# Fitting a minibinder to an Rsd/AlgQ family anti-sigma factor

The surface that this binder covers is a mostly helical face of an Rsd/AlgQ family anti-sigma factor from Gammaproteobacteria, where acidic side chains lie among aromatic and aliphatic ones.

Target sequence: MKNGKLNAAQQWQNVDSLLRRWLAERQQLLSLFCSLSSAATETPPRTSAQPKIDRFCEILVDYVSAGHFEVYCELLDEGARRGARGSHEAAALYQQIVPTTAVALDFNDRYLRRAGCTNFAADLSELGQVLASRFDWEDELVRLLHLGSRAVA

Starting binder, 89 residues: MEEERRILERMADLAVEMYRIHESPDFSLERIREKWREFAELQPFVPQPKIGREFRRLYRRTGKTFYLRLLFLGYIGDPEFFEELERAR

Structure prediction before any mutation:
Amino acid sequence: MKNGKLNAAQQWQNVDSLLRRWLAERQQLLSLFCSLSSAATETPPRTSAQPKIDRFCEILVDYVSAGHFEVYCELLDEGARRGARGSHEAAALYQQIVPTTAVALDFNDRYLRRAGCTNFAADLSELGQVLASRFDWEDELVRLLHLGSRAVA
Amino acid sequence: MEEERRILERMADLAVEMYRIHESPDFSLERIREKWREFAELQPFVPQPKIGREFRRLYRRTGKTFYLRLLFLGYIGDPEFFEELERAR
């Protein structure tokens, strides 16, 4: 059995497994977003849409909180362990991600179990633009801290 | 670790106390700041992912995004953090 200092590839694989699960959740979120977006021609949304809105909000909050409390921490730790260059760039990406979390939480607070809201289509569209930017910054963070770490191994 | 678990339980209790203050008719930022100071002193003794998992569990059980906002904003050290909690009332 190899000791912990010889398990850099295993540590990388553990972070990679976390990322795959997290990004699978992002795909579920995007699938629900597209479905809601296609149906959001009515204002306010139909009461029958509320279960899908609720599921979207639940996955949204789970995704963004897992980012902050699990994924970003593991990525930054991985980068630090390997002396990754671009720590200034990683900090800048993190700072850009931060305010988008509040937008997601505000959306959840506004729409979870709250039928009849008149601004849903507009707010959903705005959230989609914010999430697209967030996903781009998250992808660059992963490229910088995780994919670059593989090159060192 | 058993020590980490005890500290995490105290942090969760502090978060619940801060939530109760936040929802109280006699809300004051100073009362929350007192609890937050103790909370912040405990943070270095528990790995961040464990803190995050516990507070995500609190959120799932209660439906209150307060628990997520507390950790998210507190970790970034936003000087407007407590004002954001007040505005969210």

All structures and outcomes here are computed, and none has been tested experimentally. Each candidate makes substitutions in the running best binder and is compared with it. The starting design, which cannot be placed confidently on the target, is the first running best.

## 1. What does glutamate in place of Pro49 do?

Result: The candidate ranks about the same, so the starting design stays. Glu49, in helix 3, lies near the target's Glu74, where a like charge would offer no attraction.

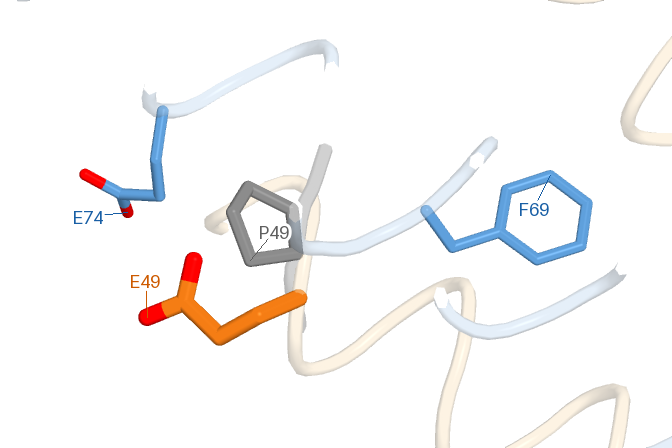
Glutamate in place of Pro49 near the target's Phe69 and Glu74, with the old side chain gray, the new one orange and target residues blue. Only one of the repeated predictions is pictured each time, with dashes for its possible hydrogen bonds; the description keeps to bonds found in a majority of the models.

## 2. How does valine in place of Gln48 fare?

Result: It ranks better and becomes the running best. Where the glutamine had no reliable position on the target, Val48 in helix 3 rests against the target's Cys73. A compact nonpolar side chain plausibly suits this sulfur-containing neighbor.

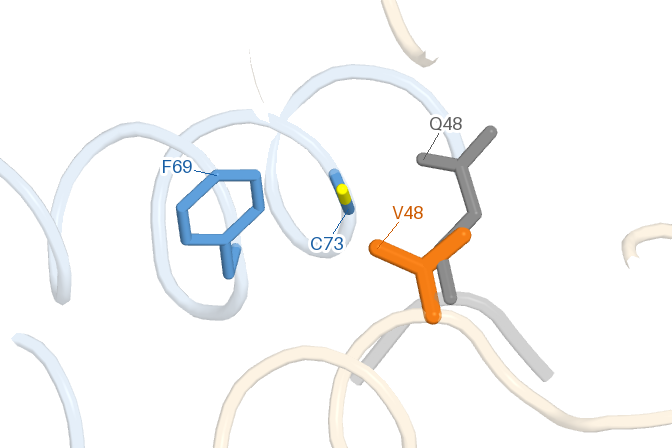
Valine in place of Gln48, with the target's Phe69 and Cys73.

## 3. What about valine in place of Gly52, with methionine in place of Thr65?

Result: The pair is predicted to be very damaging and is dropped. Gly52 in helix 3 only grazes the target's Phe69, while Thr65 in helix 4 touches and hydrogen-bonds to the target's Asp109. Afterwards the binder's placement is uncertain. Crowding at 52 or loss of the hydroxyl at 65 could be responsible.

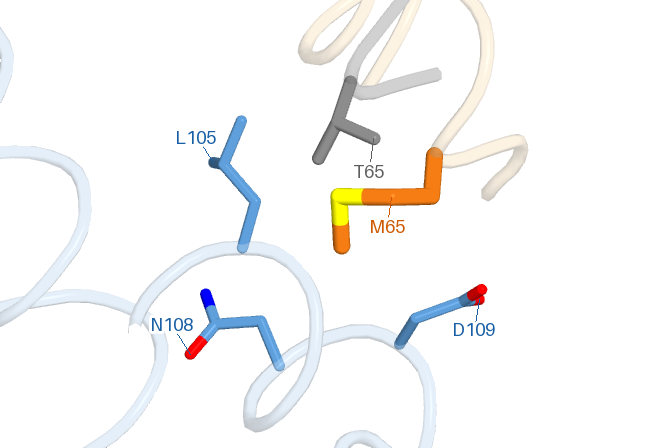
Methionine in place of Thr65, with the target's Leu105, Asn108 and Asp109.

## 4. What follows from leucine in place of Gly52 and methionine in place of Arg69?

Result: This candidate ranks far worse and is set aside. Arg69 in helix 4 lies against the target's Leu105 and forms salt bridges with its Asp106 and Asp109. Methionine cannot pair with those acids, and no reliable binding arrangement remains. The bulkier residue at 52, beside the target's Phe69, may also contribute.

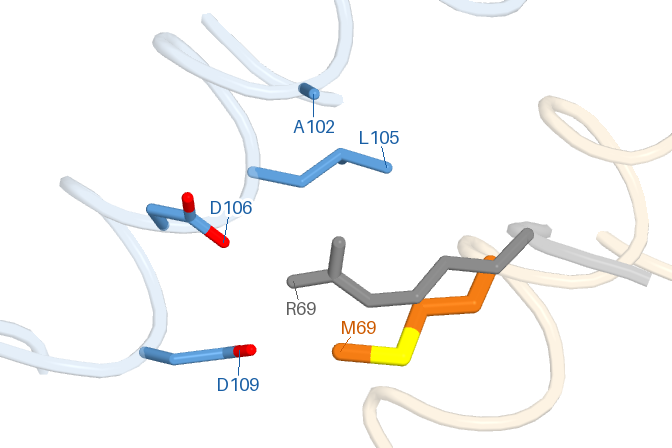
Methionine in place of Arg69, overlaid on the earlier pose, with the target's Leu105, Asp106 and Asp109.

## 5. What happens with arginine in place of Thr65?

Result: The modelled interface deteriorates sharply, so threonine stays. Its hydrogen bond to the target's Asp109 gives way to an uncertain placement of the binder. Although arginine complements an acid in charge, this site seems to prefer a short hydroxyl side chain to a long one.

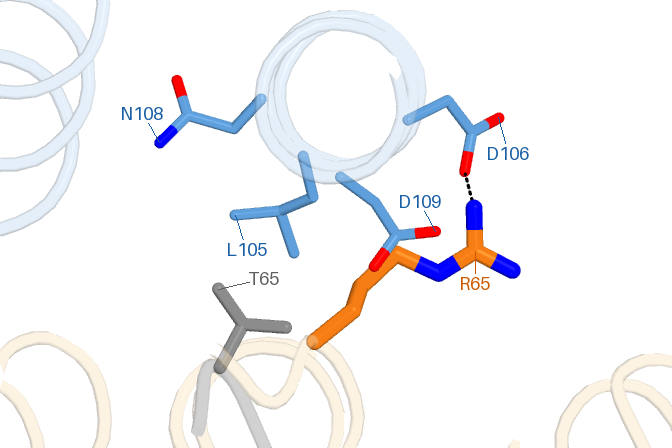
Arginine in place of Thr65, with the target's Leu105, Asp106, Asn108 and Asp109.

## 6. How do asparagine in place of Arg56 and aspartate in place of Leu68 fare?

Result: Together they are predicted to weaken binding greatly, and neither is kept. Arg56 in helix 3 lies across the target's Ser65 and Ala66 and pairs with its Asp62 and Glu70. Leu68 in helix 4 meets the target's Leu105. The candidate has no dependable pose, perhaps because asparagine lacks the reach and charge, or because aspartate brings an acid to a nonpolar contact.

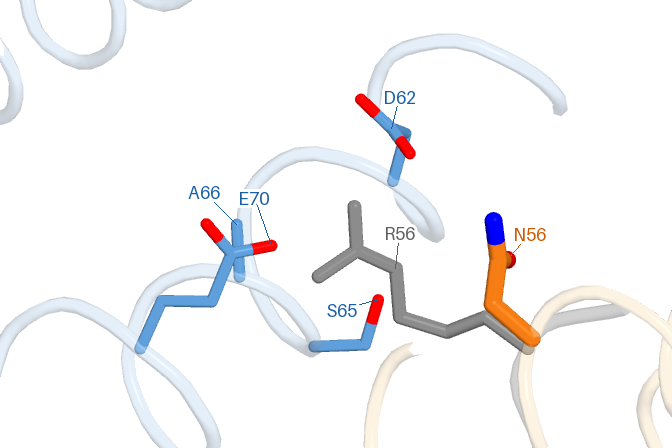
Asparagine in place of Arg56, overlaid on the earlier pose, with the target's Asp62, Ser65, Ala66 and Glu70.

## 7. What comes of isoleucine in place of Leu68 and glutamate in place of Ile76?

Result: The modelled interface improves greatly, making this the running best. In helix 4, Ile68 keeps the contact with the target's Leu105 and adds its Ser65. Ile76 touched the target's Tyr94 and Val98; Glu76 gives up the valine but both touches and hydrogen-bonds to the tyrosine.

Elsewhere, the binder's Arg53 gains a salt bridge to the target's Glu70, and its Tyr59 settles against the target's Glu58 and Asn108, while Val48 loses touch with the target's Cys73. This suggests a small resettling, which neither substitution can claim alone.

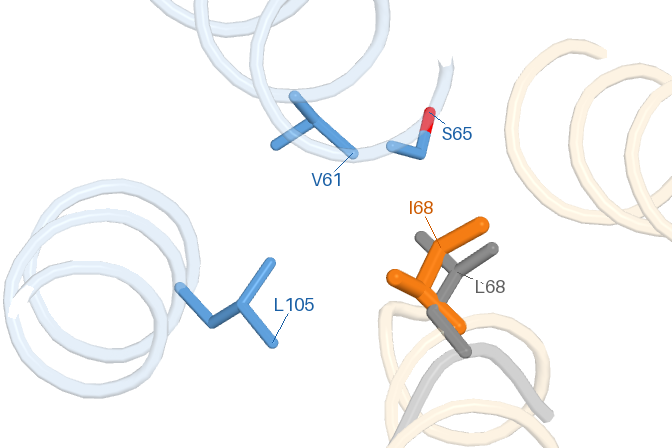
Isoleucine in place of Leu68, with the target's Val61, Ser65 and Leu105.

## 8. What about lysine in place of Ala40 and phenylalanine in place of Tyr59?

Result: The candidate ranks far worse and is discarded. Position 40, in helix 2, has no lasting target contact either way. Phe59 in helix 3 still lies against the target's Glu58, Val61 and Asn108, but lacks tyrosine's hydrogen bonds to Asn108 and the Cys57 backbone. The missing hydroxyl is a plausible cause, even though the binder's Thr65 gains contact with the target's Val61.

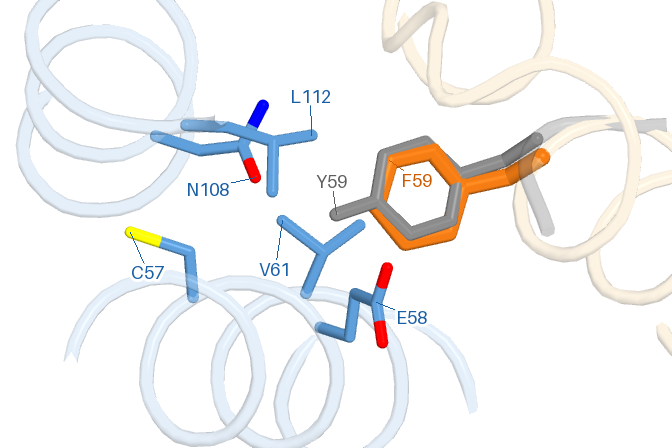
Phenylalanine in place of Tyr59, with the target's Cys57, Glu58, Val61 and Asn108.

## 9. What does leucine in place of both Tyr19 and Lys35 do?

Result: The pair is predicted to be advantageous and joins the running best. These positions, in helices 1 and 2, make no persistent target contact before or after. The binder's Thr62 gains a backbone hydrogen bond to the target's Arg113, so an indirect effect through the fold is possible.

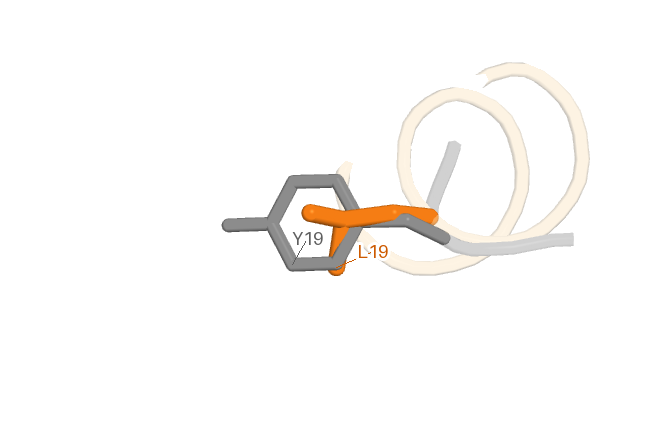
Leucine in place of Tyr19, with no target residue near enough to draw.

## 10. How do isoleucine in place of Gly74 and phenylalanine in place of Leu85 fare?

Result: They are predicted to be strongly damaging and are left behind. Neither position, in helices 4 and 5, holds a target contact in either design. The binder's Glu84 now approaches the target's Asp106, a possible repulsion, and the added bulk may disturb the binder's own packing.

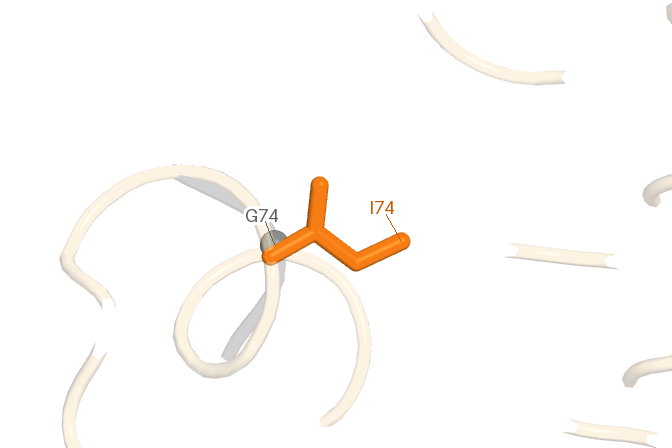
Isoleucine in place of Gly74, with no target residue within drawing range.

## 11. What follows from isoleucine in place of Val48 and alanine in place of Leu71?

Result: This candidate ranks worse and is not kept. In the running best, Val48 touches the target's Phe69 and, once again, Cys73; Ile48 touches only Phe69. Position 71 in helix 4 meets that same ring as leucine or alanine.

The binder's Ile68 gains the target's Val61, but Tyr59 and Thr62 lose their hydrogen bonds involving the backbone, and Phe72 leaves the target's Thr101. Altered packing around the ring may shift the whole interface.

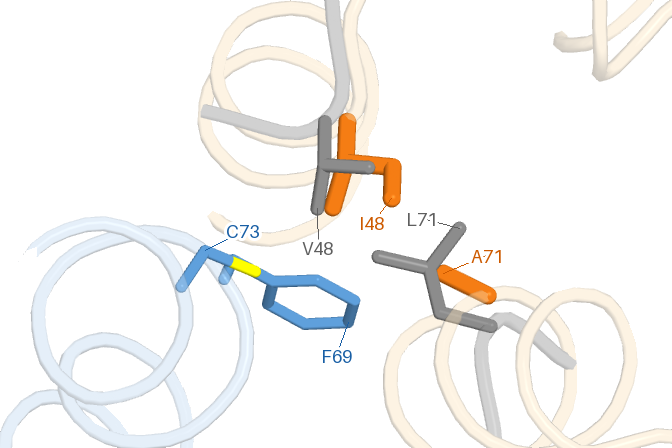
Isoleucine in place of Val48 and alanine in place of Leu71, with the target's Phe69 and Cys73.

## 12. What happens with serine in place of Arg69?

Result: Binding is predicted to weaken markedly, so arginine remains. Serine only brushes the target's Leu105, losing the hydrogen bond to its backbone and the salt bridges to Asp106 and Asp109. The bond from the binder's Thr62 to the target's Arg113 also goes. This lone substitution suggests that the site needs length and positive charge.

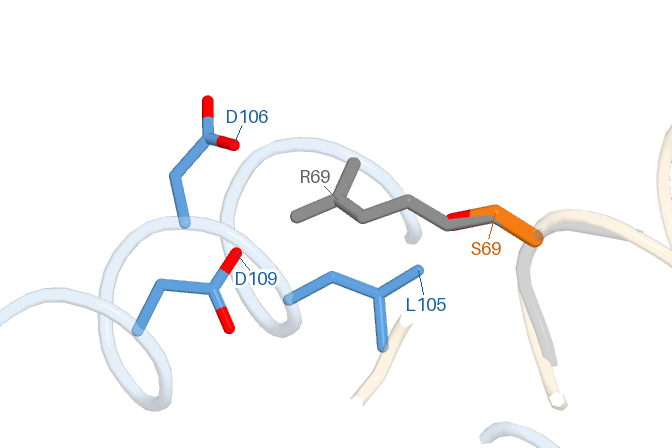
Serine in place of Arg69, with the target's Leu105, Asp106 and Asp109.

## 13. What does asparagine in place of Val48 do?

Result: The modelled interface deteriorates, and valine is retained. Asparagine hardly reaches the target's Phe69 and Cys73, where valine sits closely, and the binder's Thr62 loses its bond to the target's Arg113. As with the original glutamine, an amide seems poorly suited to this nonpolar patch.

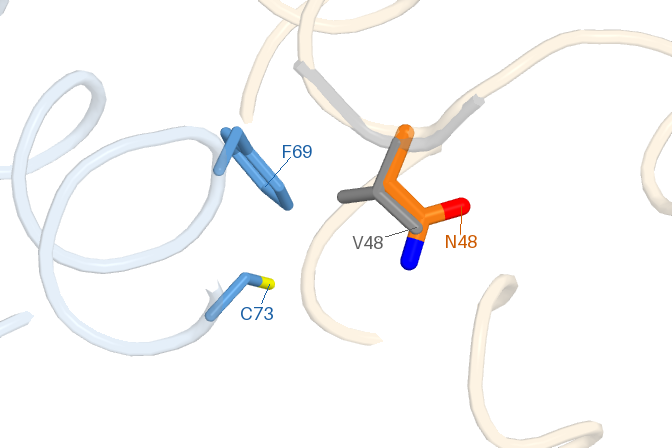
Asparagine in place of Val48, with the target's Phe69 and Cys73.

## 14. What comes of alanine in place of Trp36 and phenylalanine in place of Tyr59?

Result: The candidate ranks far worse, leaving the running best unchanged. Position 36 in helix 2 has no regular target contact, though removing tryptophan could loosen the fold. Phe59 keeps its packing and adds the target's Leu112, but again loses the hydrogen bonds to Cys57 and Asn108. This echoes candidate 8, although phenylalanine is never tried alone.

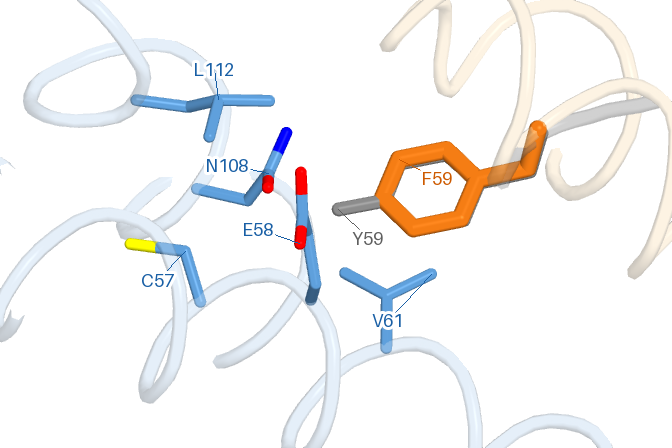
Phenylalanine in place of Tyr59, with the target's Cys57, Val61, Asn108 and Leu112.

## 15. How does alanine in place of Gln43 fare?

Result: It ranks worse, so glutamine stays. Neither side chain maintains a target contact from this helix 2 position. The binder's Glu76 stops packing against the target's Tyr94, but the contacts do not show why.

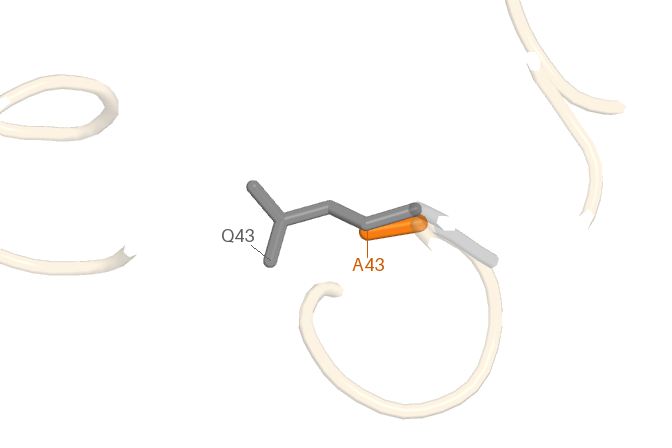
Alanine in place of Gln43, with no target residue close enough to show.

## What does this target want from a binder?

The best design is candidate 9, which carries Leu19, Leu35, Val48, Ile68 and Glu76. It ranks far better than the start and has a confidently predicted interface.

Final binder: MEEERRILERMADLAVEMLRIHESPDFSLERIRELWREFAELQPFVPVPKIGREFRRLYRRTGKTFYIRLLFLGYEGDPEFFEELERAR

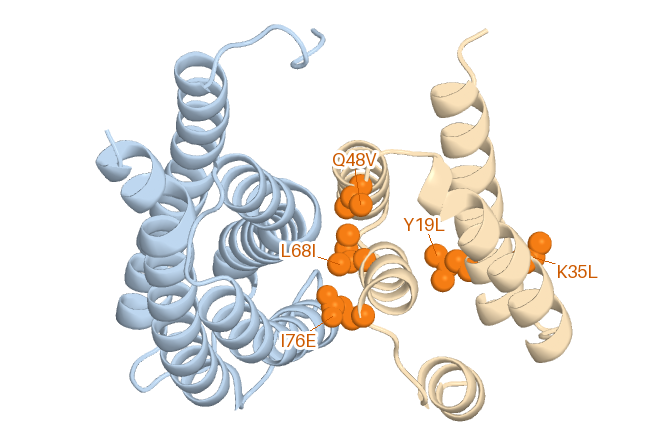
The final complex, with the target pale blue, the binder pale orange and side chains that differ from the start as orange spheres.

The predictions favor an interface carried by helices 3 and 4, with arginines facing the target's acids: Arg53 at Glu70, Arg56 at Asp62 and Glu70, and Arg69 at Asp106 and Asp109. They favor hydroxyl groups on the binder's Tyr59 and Thr65, reaching the target's Cys57 backbone, Asn108 and Asp109.

Nonpolar packing completes the modelled fit. The binder's Val48, Leu71, Phe72 and Tyr75 gather around the target's Phe69, while Ile68 meets the target's Leu105. The binder's Glu76 and Thr62 add hydrogen bonds to the target's Tyr94 and Arg113.

The predictions argue against an amide at binder position 48, a long side chain at 65 and a short neutral one at 69. Enlarging Gly52 or Gly74, replacing Arg56, putting an acid at 68 and removing the Tyr59 hydroxyl also look risky, though each is seen only alongside another substitution. Even positions without target contacts, such as Gln43, can affect the ranking.